The binder covers a patch of a bacterial nucleotidyltransferase family protein where strands present hydrophobic and acidic side chains, and the neighbouring loops add arginines and a tryptophan. Every effect on binding described here is computed from predicted structures, and neither structures nor outcomes are measured.

Target sequence: MRPSSRVAQVCQLLNAEEARYLVVGAIAMQLWGTTRATRDIDILIDPTLENADRVLRALGHLPVGVAAEFTAADIVSRGVTMIGDTPNVDILTRAWNLQWCDAERDIAVFTIDGVAVPTVSLRSLIESKRTGRLQDLADIQVLEELQRLAGKP

Starting binder sequence: QLIPLSDEVASDMYDVFLRYDSSPEYSDEELDDRFWKYLTLNGILPTAEQVRAAFYRLKRRRQ

Predicted complex (target, then binder):
Amino acid sequence: MRPSSRVAQVCQLLNAEEARYLVVGAIAMQLWGTTRATRDIDILIDPTLENADRVLRALGHLPVGVAAEFTAADIVSRGVTMIGDTPNVDILTRAWNLQWCDAERDIAVFTIDGVAVPTVSLRSLIESKRTGRLQDLADIQVLEELQRLAGKP
Amino acid sequence: QLIPLSDEVASDMYDVFLRYDSSPEYSDEELDDRFWKYLTLNGILPTAEQVRAAFYRLKRRRQ
Repeated sequence: MRPSSRVAQVCQLLNAEEARYLVVGAIAMQLWGTTRATRDIDILIDPTLENADRVLRALGHLPVGVAAEFTAADIVSRGVTMIGDTPNVDILTRAWNLQWCDAERDIAVFTIDGVAVPTVSLRSLIESKRTGRLQDLADIQVLEELQRLAGKP
Repeated sequence: QLIPLSDEVASDMYDVFLRYDSSPEYSDEELDDRFWKYLTLNGILPTAEQVRAAFYRLKRRRQ
């Protein structure tokens, strides 16, 4: 059965290819309970050629098929590759200050429409927001409050 | 390593953003955010002039 959520649809495709990825950015903000409008789905991936190939195969099933225009080498050679499909999916090999090797050590898994949605932890999400932009500084304040509340026994 | 904004990089940005031309229209703020993401994650260090020029090229093509 096809999920109704765009996020769940993308993650279902990625999970079927056994891709290694974590949802980051505004969707991760939403999953952790903040209000954030977005049209884009950002994923941080394990930046290997093998995994980039899995991600491209998964996203090749999106309606327009934009992922077919890229190679695994294109993905791993760039910090971000923007797959302008429906929905838009941005493939990140690093999330500013956050690298895959650190992020994968501490993850959260949400469930949307019966689909597992592997997502960066609150700590990792905060780290990815340490960019200096005012918008990101405001996001950090919200996320740190959530982290404080979650740490209260 | 940082790289300057080249005609090739600018062309890639136009191709990416032009694909959204028939989709729900992005606001100037949304396009600025996507532009910033593209430049910063790909290690591109443009001058302010180059950023303004690239942004105006995107706006002209949407009209």

The binder is a helical miniprotein of 63 residues that faces the target with helix 1, helix 2 and the loop between them. Each variant is made from and compared with the reference, the best design so far. Residues belong to the binder unless marked as the target's.

## Variant 1: Tyr20 to Gly

Tyr20, in helix 1, rests against target Gly84 and Asn88. With glycine in its place, the variant ranks about level with the starting design, which remains the reference. Gly20 only grazes target Gly84, so the ring seems to contribute little in this arrangement.

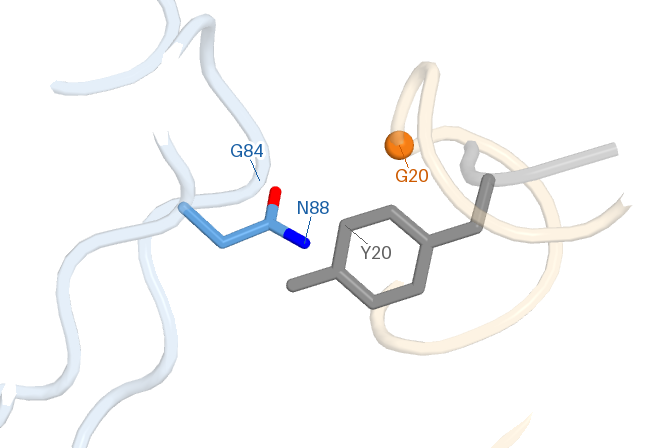
Tyr20 to Gly beside target Gly84 and Asn88, with the old side chain gray, the new residue orange and target residues blue. Dashes in these pictures mark polar contacts in a single prediction; a bond that most other predictions lack is treated as absent in the text.

## Variant 2: Thr40 to Trp

Thr40, in helix 2, hydrogen-bonds to target Trp96. Tryptophan here ranks lower. The prediction gives no reliable placement for the binder, so new contacts cannot be read; a bulky ring may simply not fit where the small polar threonine does.

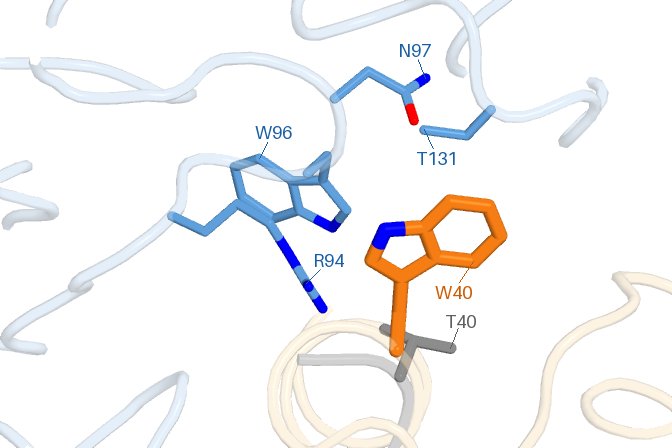
Thr40 to Trp with target Arg94, Trp96, Asn97 and Thr131.

## Variant 3: Glu25 to Ser

The loop residue Glu25 makes a backbone hydrogen bond to target Arg39. Serine leaves the ranking essentially unchanged and is not kept. It has only marginal contact with that arginine, suggesting that the original bond is dispensable.

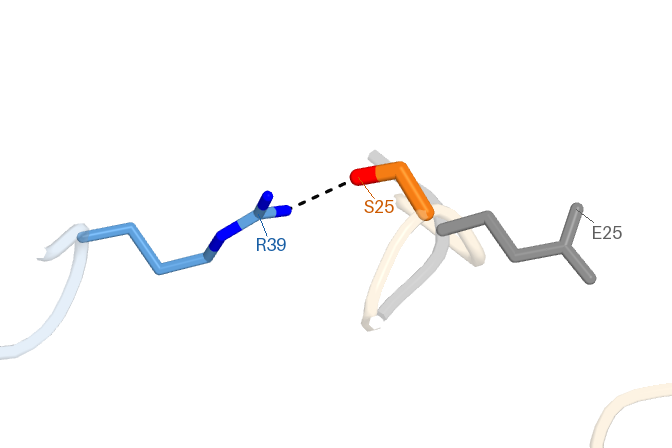
Glu25 to Ser near target Arg39.

## Variant 4: Leu41 to Trp

Leu41, in helix 2, nestles among target Gly79, Val80, Leu92, Arg94, Ala95 and Trp96, with a backbone hydrogen bond to that arginine. The tryptophan variant ranks lower, and its modelled position is uncertain. Leucine probably fills this pocket already, leaving no room for a broad, rigid ring.

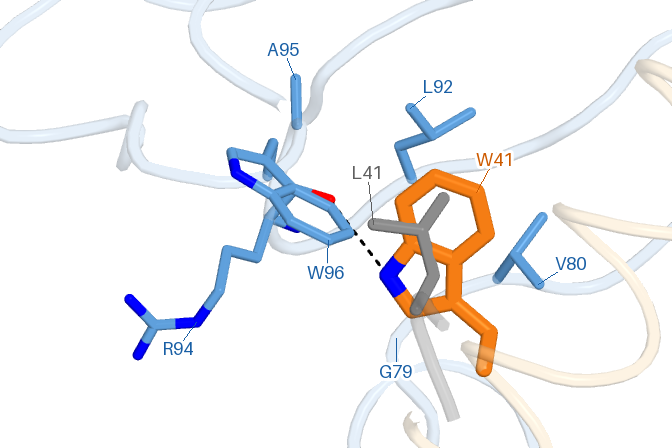
Leu41 to Trp among target Gly79, Val80, Leu92, Arg94, Ala95 and Trp96.

## Variant 5: Asp12 to Arg and Asp21 to Gly

Both aspartates lie in helix 1, and neither has a steady target contact. Together the edits rank far higher, and this variant becomes the reference.

Arg12 still has no steady partner, and Gly21 merely brushes target Met82. Tyr20, however, leaves target Asn88 to lie against target Val66 and Phe70 and hydrogen-bond to target Glu69. Val16 loses target Met82, and Glu25 its backbone bond to target Arg39. Helix 1 may be settling into a better position, or shedding negative charge may help near the target's acidic residues. Neither edit can be credited alone.

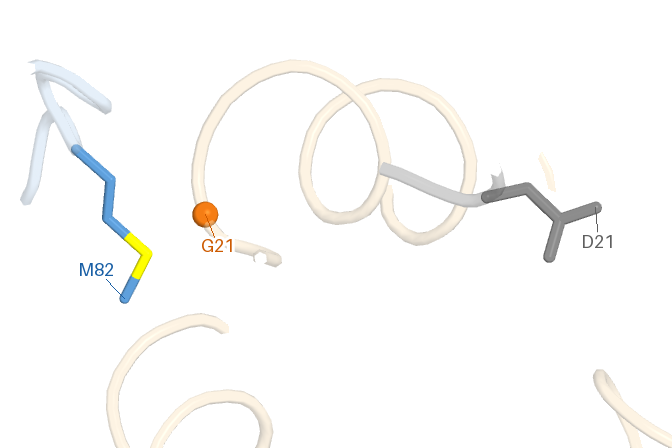
Asp21 to Gly near target Met82, with the old binder laid onto the new pose.

## Variant 6: Glu30 to Trp

Glu30, in helix 2, lies against target Arg39 and forms a salt bridge with it. Tryptophan ranks far lower, with no dependable model of the complex. Removing the negative charge opposite the arginine is a likely cause, and added bulk may contribute.

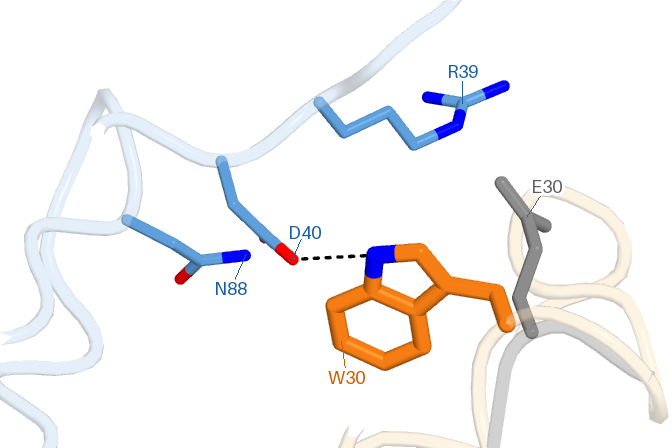
Glu30 to Trp with target Arg39, Asp40 and Asn88.

## Variant 7: Tyr20 to Gly and Trp36 to Tyr

Tyr20 now contacts target Val66, Glu69 and Phe70, and its backbone hydrogen-bonds to that of target Gly84. Trp36, in helix 2, leans on target Trp96, Thr131 and Arg133. Editing both gives a variant that ranks lower.

Gly20 only skims target Met82 and Gly84, Tyr36 retains just target Arg133, and Arg19 loses its salt bridge to target Glu69. Either edit could be responsible. Although Tyr20 to Gly is neutral in variant 1, the ring has different partners here, so that result may not transfer.

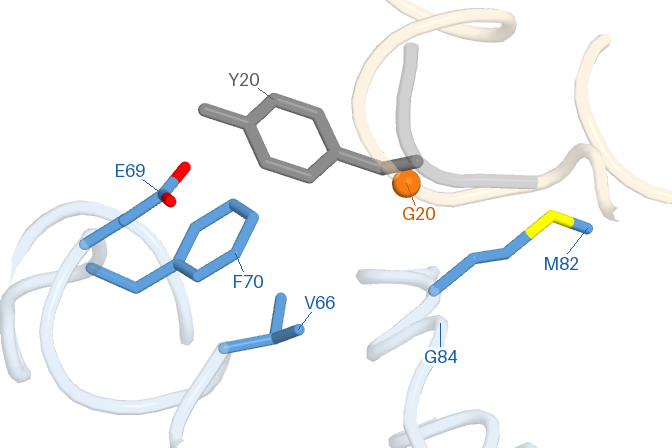
Tyr20 to Gly with target Val66, Glu69, Phe70, Met82 and Gly84.

## Variant 8: Arg61 to Glu

Arg61 sits in helix 3 and makes no lasting contact with the target. Reversing its charge ranks higher, and the edit joins the reference. Glu61 makes none either, so contacts do not explain the gain.

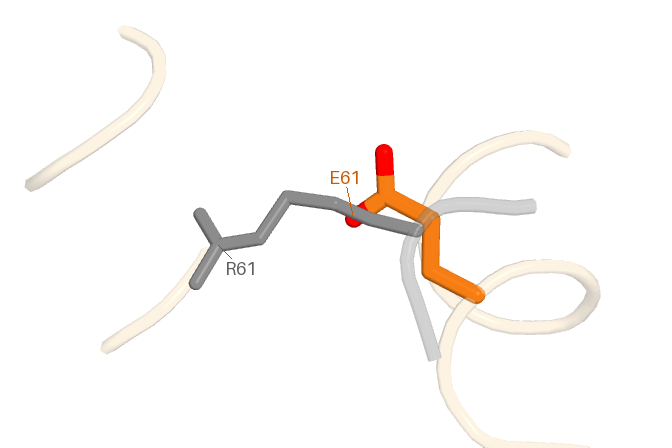
Arg61 to Glu, with the old binder laid onto the new pose and no target residue close enough to draw.

## Variant 9: Arg34 to Tyr

From helix 2, Arg34 forms salt bridges with target Asp40 and Asp90 and touches target Met82. The tyrosine variant ranks far lower and cannot be placed with confidence. A neutral ring presumably cannot replace a positive group reaching between acidic side chains.

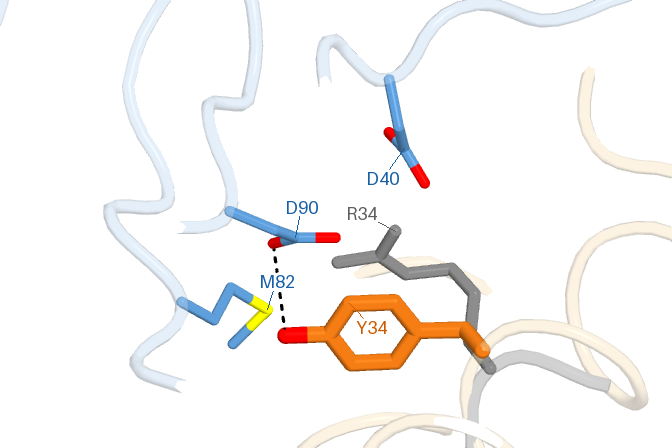
Arg34 to Tyr with target Asp40, Met82 and Asp90.

## Variant 10: Asn42 to Phe

Asn42, in helix 2, hydrogen-bonds to the backbone of target Gly79 and Val80. With phenylalanine, the design ranks lower. The ring scarcely reaches target Arg94; Tyr38 gains contact with target Val80, while Tyr20 stops packing against target Glu69. The likely cost is the loss of the amide's hydrogen bonds, which a phenyl ring cannot supply.

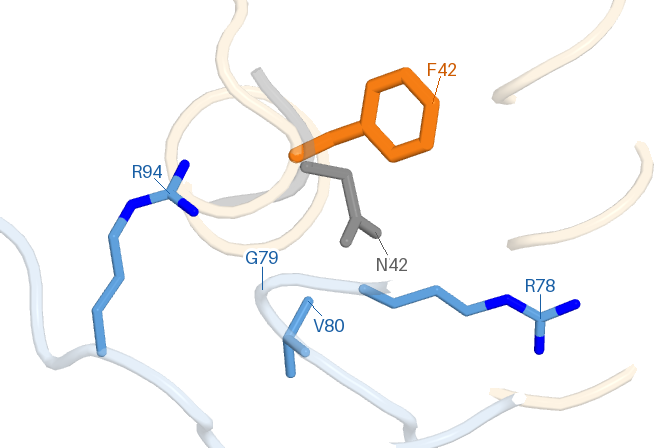
Asn42 to Phe with target Arg78, Gly79, Val80 and Arg94.

## Variant 11: Phe17 to Ala

Phe17, in helix 1, presses on target Met82. Trimming it to alanine ranks far lower. Ala17 has no steady target contact, and Tyr20 loses its hold on target Val66 and Glu69. The phenylalanine may both cover the methionine and help position helix 1.

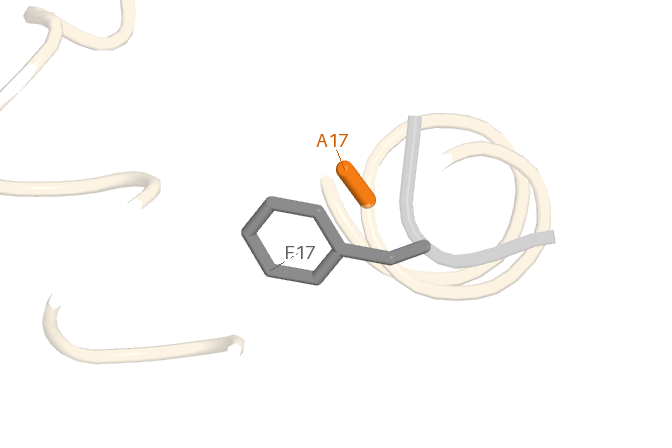
Phe17 to Ala, with the old binder laid onto the new pose and no target residue near enough to show.

## Variant 12: Glu30 to Tyr

Tyrosine replaces the glutamate that pairs with target Arg39. The result ranks far lower. Tyr30 packs against target Arg39 and Asp40 and hydrogen-bonds to target Asp40 and Asn88, and Thr40 gains a backbone bond to target Arg94. Meanwhile Phe17 loses target Met82, and Tyr20 loses target Val66 and its bond to target Glu69. The new contacts apparently cannot make up for the missing salt bridge and the disturbance to helix 1.

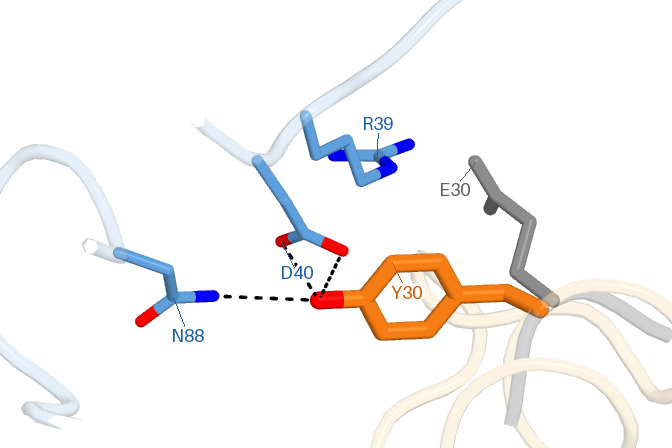
Glu30 to Tyr with target Arg39, Asp40 and Asn88.

## Variant 13: Asn42 to Tyr

This edit swaps the amide bonded to the backbone of target Gly79 and Val80 for a phenol. It ranks far lower. Tyr42 lies against target Arg78 instead, and Tyr38 picks up target Val80. Even with a hydroxyl, the ring does not restore the backbone bonds, suggesting that the site needs a side chain that is short as well as polar.

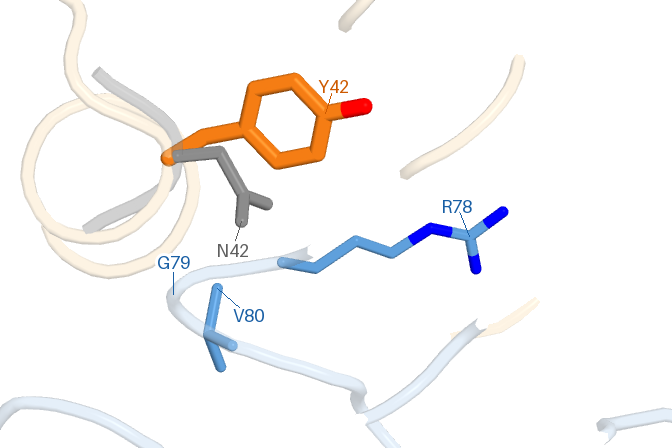
Asn42 to Tyr with target Arg78, Gly79 and Val80.

## Variant 14: Pro46 to Ala

Pro46, in the loop after helix 2, has no consistent target contact. Alanine ranks higher and is carried into the reference. It also stays off the target, but contacts shift elsewhere: Glu25 gains a salt bridge to target Arg39, and Tyr26 packs against target Asp40. That aspartate loses its packing with Arg34 and its salt bridge to Lys37, and Tyr20 loses its backbone bond to target Gly84. Releasing proline's backbone constraint may let the helices adjust, though these mixed changes offer no clear explanation.

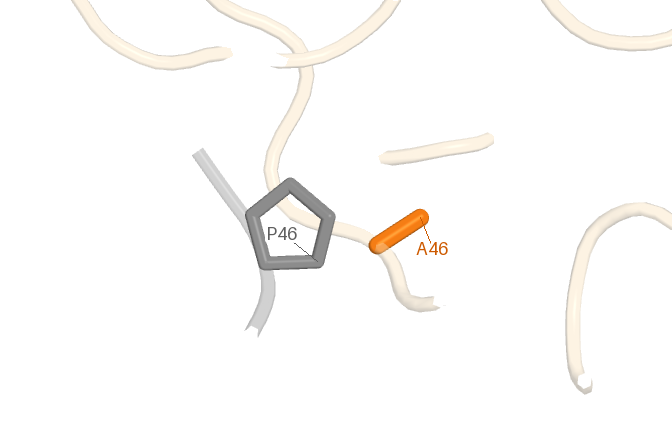
Pro46 to Ala, with no target residue close enough to draw.

## Variant 15: Glu30 to Tyr

In the reference carrying Ala46, Glu30 still touches target Arg39 and pairs with its charge. Tyrosine again ranks far lower. It makes the same contacts as in variant 12, and Tyr20 again leaves target Val66 and Glu69, now for target Asn88. Val16 gains target Met82, and Arg19 gains target Val66. The repeat supports the inference that a ring here both sacrifices a useful charge pair and unsettles helix 1.

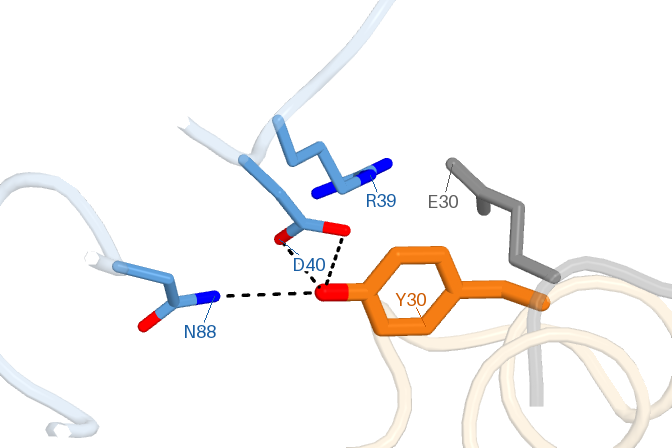
Glu30 to Tyr beside target Arg39, Asp40 and Asn88.

## Variant 16: Tyr38 to Trp

Tyr38, in helix 2, rests on target Met82. Tryptophan ranks about the same, so the reference keeps tyrosine. Trp38 covers target Val80 as well as the methionine. Tyr26 adds packing with target Asn88, and Arg34 and Lys37 regain their lost contacts with target Asp40, while Glu25 loses its salt bridge to target Arg39. There seems to be room for a larger ring, but no net benefit.

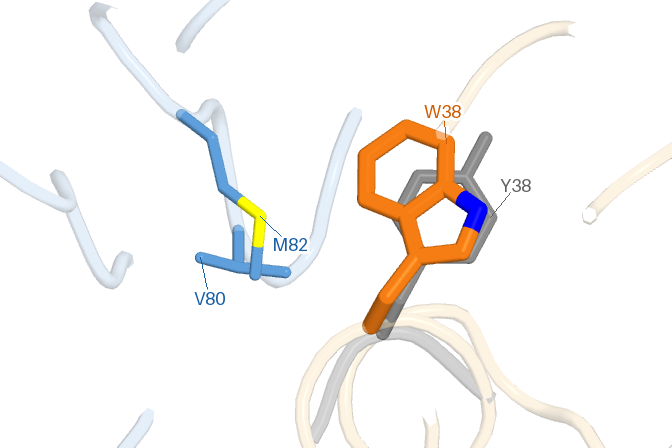
Tyr38 to Trp with target Val80 and Met82.

## Variant 17: Lys37 to Tyr

Lys37, in helix 2, runs alongside target Trp96 and forms salt bridges with target Asp42 and Asp90. With tyrosine there, the variant ranks far lower. Tyr37 hydrogen-bonds to target Asp42 and packs against it and target Met82, Asp90, Leu92 and Trp96. Arg12 comes near the like-charged target Arg78, while Tyr20 loses target Phe70, Glu25 its salt bridge to target Arg39, and Tyr26 its packing with target Asp40. Covering the aspartates without balancing their charge probably costs more than the added packing returns.

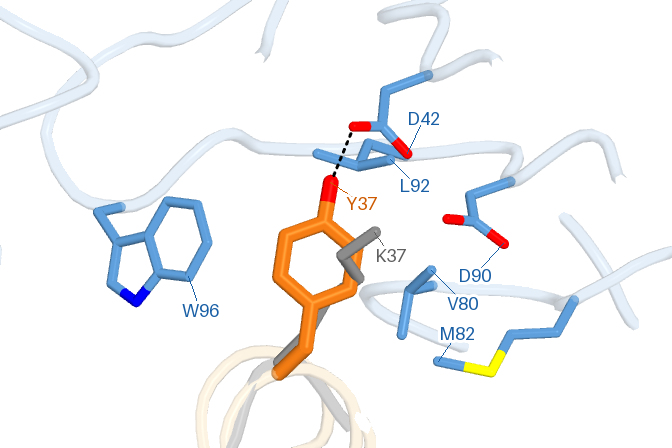
Lys37 to Tyr among target Asp42, Val80, Met82, Asp90, Leu92 and Trp96.

## What the predictions favor

The best design is variant 14, which combines Asp12 to Arg, Asp21 to Gly, Pro46 to Ala and Arg61 to Glu. It ranks far higher than the start, and its interface is predicted with confidence.

Final binder sequence: QLIPLSDEVASRMYDVFLRYGSSPEYSDEELDDRFWKYLTLNGILATAEQVRAAFYRLKRERQ

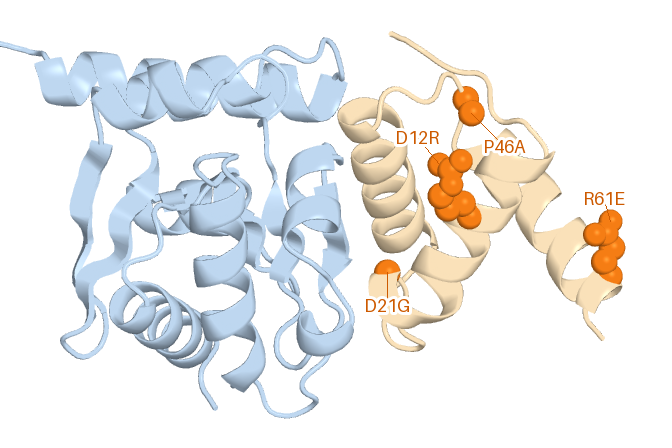
The whole final complex, with the target pale blue, the binder pale orange and side chains that differ from the start as orange spheres.

The predictions favor a helix 2 that complements the target's charges: an acidic residue at 30 for target Arg39, and long basic residues at 34 and 37 for target Asp40, Asp42 and Asp90. They also prefer leucine in the pocket at 41, flanked by small polar side chains, Thr40 for target Trp96 and Asn42 for the target's backbone. Asp33 pairs with target Arg133 and Trp36 packs beside it, though neither is tested alone.

Aromatic side chains suit the area around target Met82, with phenylalanine at 17 and either tyrosine or tryptophan at 38. In the higher-ranking arrangement, Tyr20 lies against target Val66 and Phe70 and joins Arg19 in engaging target Glu69.

The edits to avoid are those that shrink Phe17 or put large rings at 30, 34, 37, 40, 41 or 42, even when a ring adds contacts. The predictions favor preserving those side chains and adjusting positions with little or no target contact, where all the gains in this series arise.